# Reading an antibody interface on a Flavobacterium DUF4142 protein

The target was a DUF4142 domain-containing protein from Flavobacterium, possibly a single domain of it.

Target sequence: MTISEKEETEASFFISTAKITQSIISKSQIAQQKSSDAIVQELGKRIEFQENQILNEISELATLKLIVVTEINATHKRDLYNLVDANGSDFNYIYLNAINEALKKQIELFETISRETNDKQILQVVLRYLPEQYKLLREIERIKKENV

The site was mostly helical. Nonpolar L123, V126, L127, L130 and P131 lay among polar and charged residues, including E111, R115, K120, Q124, R128, E132, K135 and R138.

The binder began as this antibody Fv: VH: DVQLQESGPSLVKPSQTLSLTCSVTGDSIGGFFYSWIRKFPGNRLEYMGYVRRYGKATYNPSLKSRISITRDTSKNQYYLDLNSVTTEDTATYYCANLYDFYWGQGTLVTVSA VL: DIVLTQSPATLSVTPGNSVSLSCRASQSVRRELHWYQQKSHESPRLLIKYASESESGIPSRFRGRGRGTRFRLSINSVETEDFGMYFCQQIDVDHTTFGGGTKLEIK

The predicted pose of the binder on its target:
């Protein structure tokens, strides 16, 4: 991998991770406000906390590397509309599915960059959070089964 | 729960290769990073190195010429080979995931003629 | 390499008293500093992660603080089961290091 290809790969990682992480945070904030299920509300609170930690770390590294992380625009807001419009048990189902898919994408981004980068700072962040991302994913899958 | 278990010989002769196996059982949650650590009789801990799930290994520079850490993902096992051992390599050897904070039970290896 | 210097090397204390253990890093590790307890013939036991986060099941008398290069582990009202070795650790993808340890022993 050339230096230019490596820089493009790392920039793509920062941009894509910031985008998906911001989406997860926004969805989890909505879950805390709209869900009538205490388990889903608490899950939303935990996810928001962890994802803010990830976003802070990624944003700091991106700044140090002079990579501009663009805020999510219309696409992110469109995903939120489905969640905002949902009611009752439909809300919990839609939220859990959306977070499940978003976490899978986030994990894939982390695993991909871990194979492709030699950057110590990026690897340190990835290795710190990847175990917690897997734990959250499994907990979400468990909650989905119980709420059928 | 994740469990790590070290196995291998408890006695190795000087100049031989010390070979240990770390077996991982339980739920595989983010198991990217498996390290070997040893504790000398004076209670000093020494990080030896690690291997990533995708095969890249990094070693403590003081051991670089003698150490190899490898893996077999189909068996969920991780291996330590330490060449040309001396009595100063007598220690309790641990495998661990230091980013997820799991440690094995440890295995005492004595290097003696 | 990042060198972790623990002090004191040995700390004698009467149960019921409080102690503070020090760990100094040769360069900033931000909050990437972890504390372990190790008793004879046991694996290291995580007490505090990321400078100040208590591990699940750890008694509240154990508290960590610090960032950058200076870290402390406090044990309020030491109990008899607290005697043993204490290690600080920083995690680095190139080279993880441990401090030399502090032995906590009965006075």
């Amino acid at each position: 991998m050339t230096i230019s290809e490596k820089e493009e790969t790392e920039a793509s990682f920062f941009i894509s991770t910031a985008k998906i992480t911001q989406s997860i945070i926004s969805k989890s904030q909505i879950a805390q406000q709209k869900s009538s299920d205490a388990i889903v509300q608490e899950l939303g609170k935990r996810i928001e906390f962890q994802e803010n930690q990830i976003l802070n770390e990624i944003s700091e590294l991106a700044t140090l590397k002079l990579i501009v992380v663009t805020e999510i625009n219309a696409t992110h807001k469109r995903d939120l509309y489905n969640l905002v419009d949902a009611n009752g048990s439909d809300f919990n189902y839609i939220y859990l599915n959306a977070i499940n898919e978003a976490l899978k994408k986030q994990i894939e981004l982390f695993e991909t960059i871990s194979r492709e980068t030699n950057d110590k700072q990026i690897l340190q962040v990835v290795l710190r959070y990847l175990p917690e991302q897997y734990k959250l994913l499994r907990e979400i899958e468990r909650i989905k089964k119980e709420n059928v | 729960d994740v469990q790590l278990q070290e196995s291998g010989p408890s006695l190795v002769k000087p100049s031989q290769t010390l070979s240990l196996t770390c077996s991982v059982t339980g739920d595989s949650i983010g198991g990217f990073f498996y390290s070997w650590i040893r504790k000398f009789p004076g209670n000093r801990l020494e990080y030896m190195g690690y291997v990533r799930r995708y095969g890249k290994a990094t070693y403590n520079p003081s051991l670089k010429s003698r150490i190899s850490i490898t893996r077999d993902t189909s068996k969920n096992q991780y291996y330590l080979d330490l060449n040309s051992v001396t009595t100063e390599d007598t220690a309790t050897y641990y495998c661990a995931n230091l980013y997820d904070f799991y440690w094995g039970q440890g295995t005492l290896v004595t290097v003696s003629a | 390499d990042i060198v972790l210097t623990q002090s004191p090397a040995t700390l004698s204390v009467t149960p019921g008293n409080s102690v503070s253990l020090s760990c100094r890093a040769s360069q900033s590790v931000r909050r990437e500093l972890h504390w372990y307890q190790q008793k004879s013939h046991e694996s290291p036991r995580l007490l505090i992660k990321y400078a100040s986060e208590s591990e699940s099941g750890i008694p509240s008398r154990f508290r960590g603080r610090g960032r950058g290069t200076r870290f402390r582990l406090s044990i309020n009202s030491v109990e008899t089961e607290d005697f043993g070795m204490y290690f600080c650790q920083q995690i680095d993808v190139d080279h993880t290091t441990f401090g030399g340890g502090t032995k906590l022993e009965i006075k």

Binder residues are labelled heavy or light, and unlabelled residues belong to the target. Numbering runs sequentially along each chain, not by an antibody scheme. Each step made swaps in the parent sequence, the best design up to that point. All structures and effects were predicted by a model, and none was checked by experiment.

## The heavy loops and light CDR3

Step 1 combined heavy S28->A + heavy G30->N + heavy F33->L + light D94->S. The serine had grazed R138 and the glycine Y134, while the phenylalanine rested on L127 and the aspartate formed a salt bridge with K120. The result was a predicted loss. No reliable pose emerged, but losing the ring or the charge pair was a plausible cause.

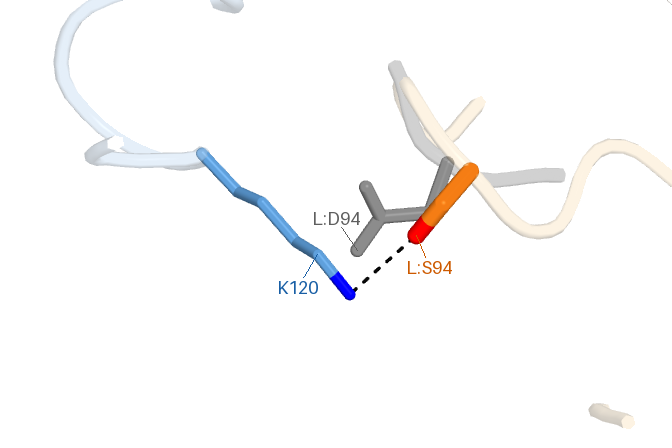
Light D94->S beside target K120, with the old side chain gray, the new one orange and the target residue blue. The close-ups each come from a single predicted structure, whose polar contacts are dashed; only those that persist from model to model count as bonds in the text.

In step 2, heavy Y54->K + light I91->L replaced a tyrosine hydrogen-bonded to E111 and R115 and an isoleucine whose backbone bonded to Q124. The pair came out behind in the prediction, with its placement uncertain. Lysine may have been repelled by R115, although neither swap was tried alone.

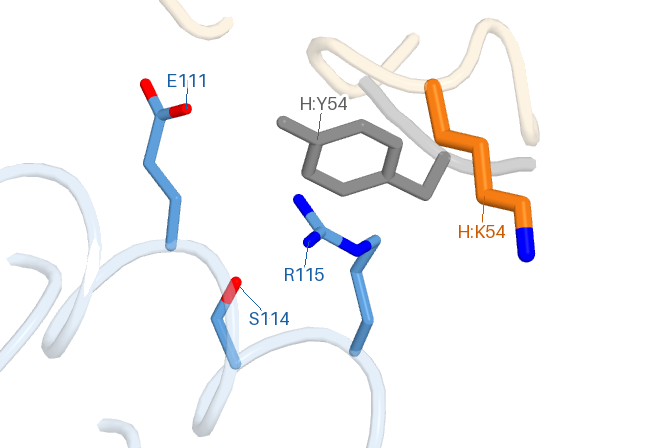
Heavy Y54->K near target E111, S114 and R115.

Step 3 made heavy F32->L + heavy R53->N + heavy D100->G + light D92->N. The phenylalanine had covered L127 and L130, and the arginine had paired with E111 and hydrogen-bonded to Y134. Heavy D100 had touched P131 and bridged to K135, close to the like-charged E132, while light D92 only brushed Q124. This brought a predicted gain, and all four swaps entered the parent sequence.

The pose shifted. Heavy L32 stayed against L130, heavy N53 and heavy G100 had no lasting contacts, and light N92 skimmed Q124 and L127. Elsewhere, heavy L98 settled onto L127, and heavy Y99 and heavy F101 onto P131. This nonpolar packing perhaps outweighed the lost salt bridges, but no single swap could be credited.

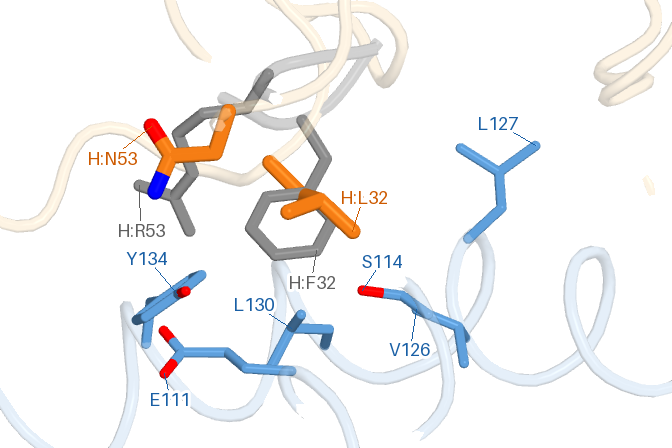
Heavy F32->L + heavy R53->N among target E111, S114, V126, L127, L130 and Y134.

## The charged rim

Step 4 paired heavy Y102->L + light R30->V. The tyrosine had just reached R138, and the arginine had formed a salt bridge with E57 while lying near R128. The variant came out behind in the prediction and had no dependable pose. The attraction to E57 may have been worth more than relief from the like charge of R128.

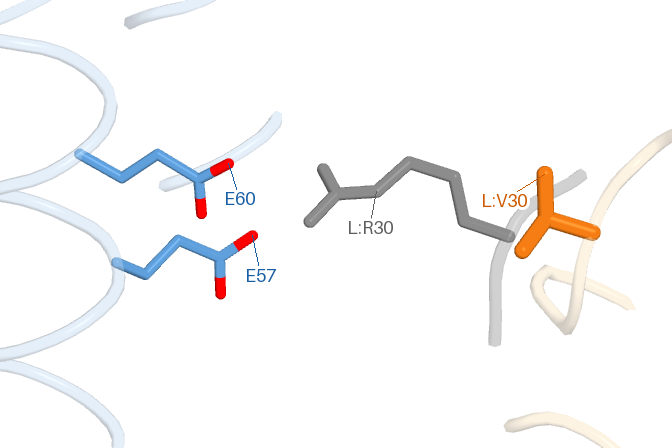
Light R30->V near target E57 and E60.

Heavy D27->N + light D94->N, in step 5, neutralized aspartates that had paired with R138 and K120, respectively. A predicted loss followed, with the new contacts unresolved. Asparagine is nearly the same size as aspartate, which suggested that charge mattered at one or both positions.

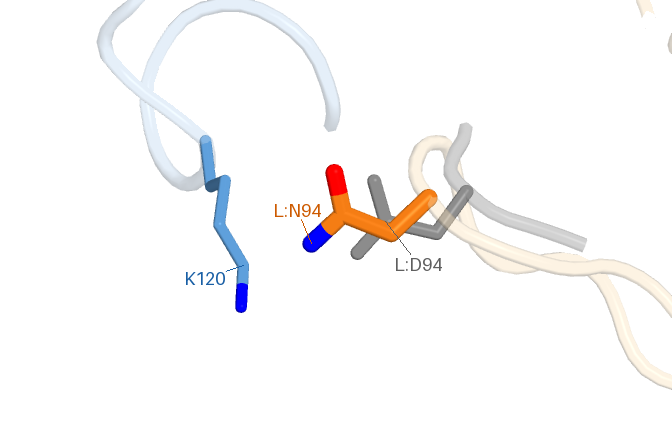
Light D94->N beside target K120.

Step 6 introduced light E32->S + light E53->Q. Light E32 had lain against R128 in a salt bridge, whereas light E53 made only glancing contact with Q53 and R128. The prediction put this variant behind and left its pose in doubt. Removing the countercharge for R128 seemed the likelier cause.

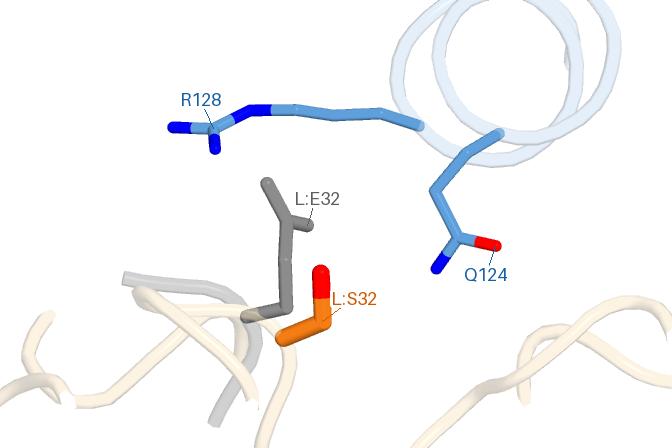
Light E32->S near target Q124 and R128.

## The nonpolar helix face and its borders

Step 7 tried heavy F33->L + light V93->T. The phenylalanine had pressed against V126 and L127. The valine had nestled among L123, Q124 and L127, its backbone hydrogen-bonded to Q124. The predicted loss was large, and no pose could be trusted. A smaller side chain on one side of L127 and a hydroxyl on another may have disrupted its burial.

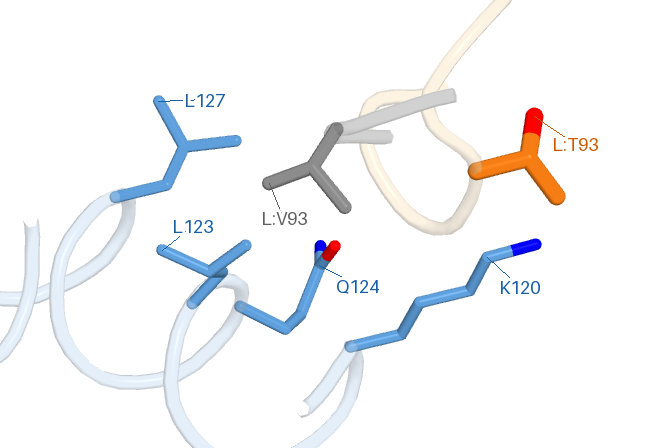
Light V93->T, laid onto the parent's pose, with target K120, L123, Q124 and L127.

In step 8, heavy F101->Y + light E55->R altered a ring lying across P131, E132 and K135 and a glutamate paired with K135. The prediction was about level, so the parent sequence stayed. Heavy Y101 touched P131 and hydrogen-bonded to E132, light R55 found no stable partner, and heavy D27 lost its bridge to R138. The new bond possibly offset the missing charge pairs.

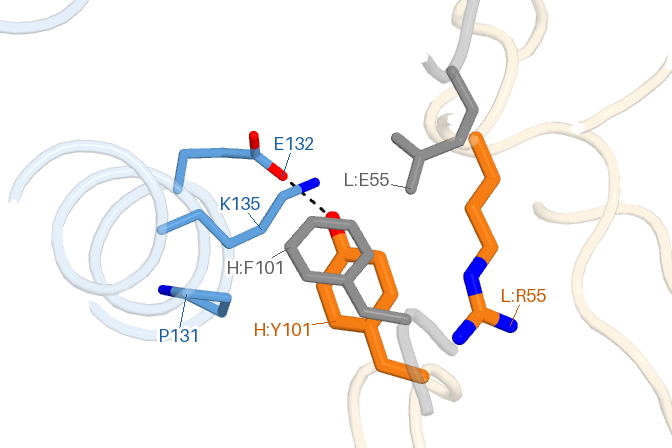
Heavy F101->Y + light E55->R near target P131, E132 and K135.

Step 9 made heavy I29->W + heavy Y102->L. The isoleucine had no consistent contact in the parent, and the tyrosine only grazed R138. The variant came out roughly even in the prediction and was not kept. Heavy W29 spread over L130, P131 and Y134, but heavy L102 held no contact and light R30 lost its bridge to E57. Added packing may have been cancelled by losses elsewhere.

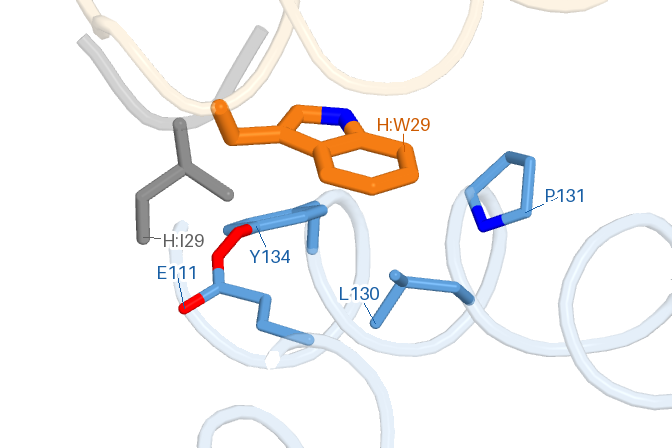
Heavy I29->W, with the old binder laid onto the new pose, near target E111, L130, P131 and Y134.

Heavy G31->L + heavy F33->R formed step 10. The glycine had brushed Y134, and the phenylalanine had covered V126 and L127. This design fell far behind in the prediction, without a credible pose. Burying a charge against nonpolar residues was probably costly, and leucine may also have crowded the loop.

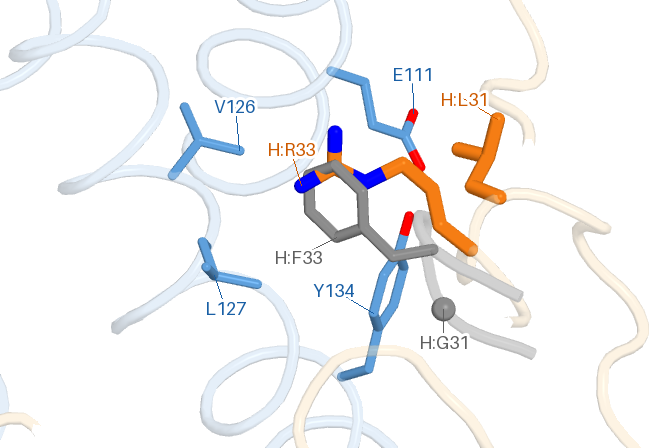
Heavy G31->L + heavy F33->R, laid onto the parent's pose, with target E111, V126, L127 and Y134.

Step 11 combined heavy F33->R + light N92->D, replacing the same ring and an asparagine at the fringe of Q124 and L127. It gave a large predicted loss and no settled geometry. Because light D92 merely restored a starting residue, suspicion fell mainly on the arginine shared with step 10.

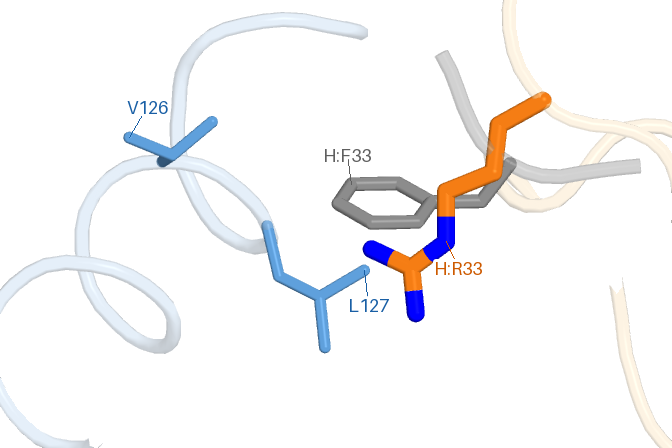
Heavy F33->R, laid onto the parent's pose, beside target V126 and L127.

In step 12, heavy L32->F + light E55->R replaced a leucine resting on L130 and the glutamate paired with K135. The prediction placed it far behind, with no reliable view of its contacts. Light E55->R had been tolerated in step 8, alongside a different swap, so the bulkier phenylalanine perhaps no longer fitted the pose adopted in step 3.

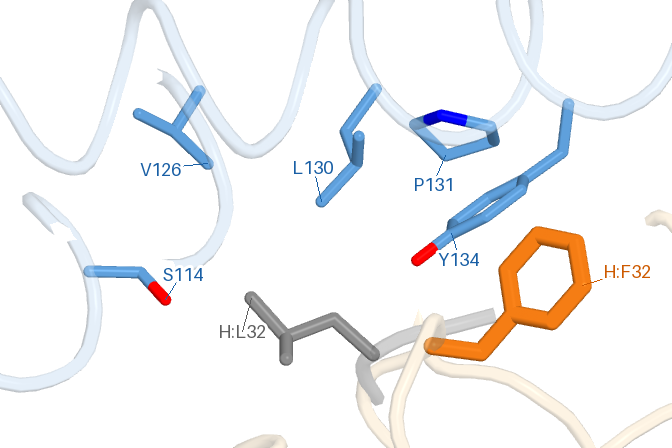
Heavy L32->F among target S114, V126, L130, P131 and Y134.

## Heavy CDR2 and the neighbouring loops

Step 13 made heavy Y54->N + light S52->T. The tyrosine by then simply leaned on R115, and the serine had no regular partner. The design came out ahead in the prediction and became the parent sequence. Heavy N54 still lay against R115 and also hydrogen-bonded to its backbone, while heavy N53 gained a bond to S114. Light T52 remained unengaged, so the short amide seemed the likelier contributor, though it was not isolated.

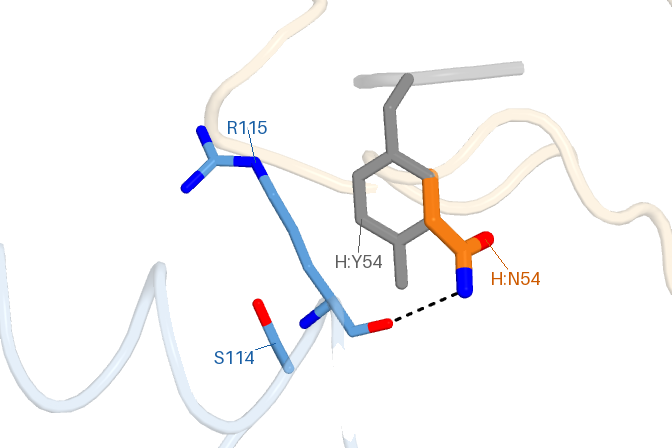
Heavy Y54->N beside target S114 and R115.

Step 14 tried heavy N53->Q + light I91->F. The asparagine had fitted against S114 and R115, hydrogen-bonding to the serine, and the isoleucine had skimmed Q124. The outcome was a predicted loss. Heavy Q53 retained only R115, light F91 still just reached Q124, and heavy I29 picked up Y134. Glutamine's extra methylene may have carried its amide past S114.

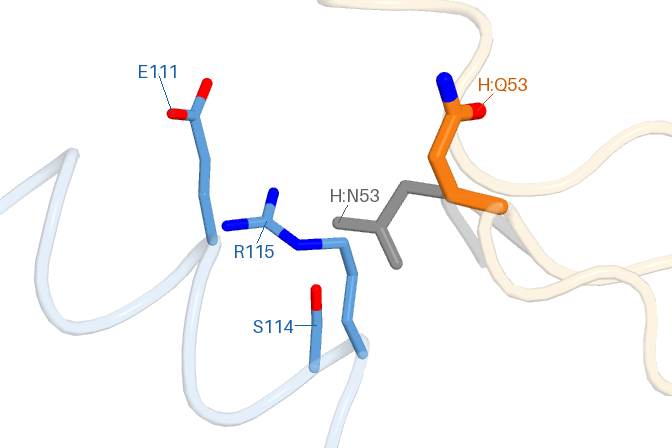
Heavy N53->Q near target E111, S114 and R115.

In step 15, heavy D27->F + heavy Y99->N replaced an aspartate that by then only grazed R138 and a tyrosine loosely touching L127, R128 and P131. The pair yielded a predicted gain and was kept. Heavy F27 lay against R138, and heavy N99 fitted against L127 and P131, hydrogen-bonding to the L127 backbone. Heavy N53 also bonded to the E111 backbone and heavy K56 to N118, although light E53 drew near the like-charged E132. A ring suited to arginine's flat face and an amide compact enough to reach the helix backbone may both have helped.

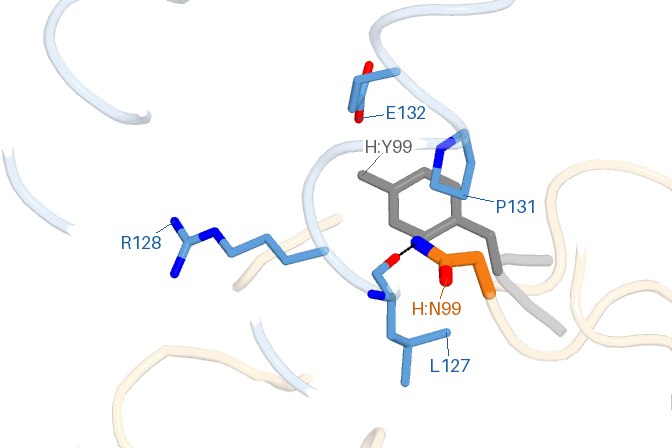
Heavy Y99->N near target L127, R128, P131 and E132.

## The whole interface

The design from step 15 was the best overall, far ahead of the start in the prediction. It carried heavy D27->F + heavy F32->L + heavy R53->N + heavy Y54->N + heavy Y99->N + heavy D100->G + light S52->T + light D92->N.

Final sequence: VH: DVQLQESGPSLVKPSQTLSLTCSVTGFSIGGLFYSWIRKFPGNRLEYMGYVRNNGKATYNPSLKSRISITRDTSKNQYYLDLNSVTTEDTATYYCANLNGFYWGQGTLVTVSA VL: DIVLTQSPATLSVTPGNSVSLSCRASQSVRRELHWYQQKSHESPRLLIKYATESESGIPSRFRGRGRGTRFRLSINSVETEDFGMYFCQQINVDHTTFGGGTKLEIK

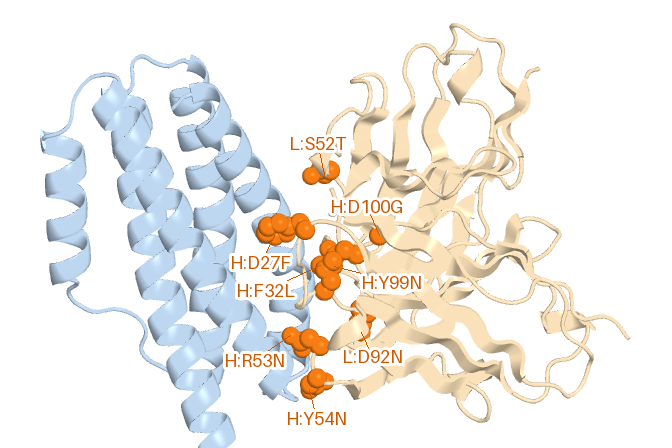
The final complex, with the target pale blue, the binder pale orange and side chains that differ from the start as orange spheres.

The predictions favored nonpolar cover for the helix face from L123 to Y134, supplied by heavy L32, heavy F33, heavy L98, heavy F101 and light V93. They also favored short amides that could reach the target backbone: heavy N53, heavy N54 and heavy N99. Around the rim, the preferred design kept opposite charges paired, with light D94 at K120, light E32 at R128 and light R30 at E57. The bridge from light E55 to K135 appeared more dispensable, and R138 accepted an aromatic partner in heavy F27.

The predictions argued against leucine or arginine in place of heavy F33, a polar replacement for light V93, restoring the ring at heavy position 32, lengthening heavy N53, lysine at heavy position 54, and neutralizing the partners of K120, R128 and E57. Every step combined swaps, so these preferences for individual positions remained inferences.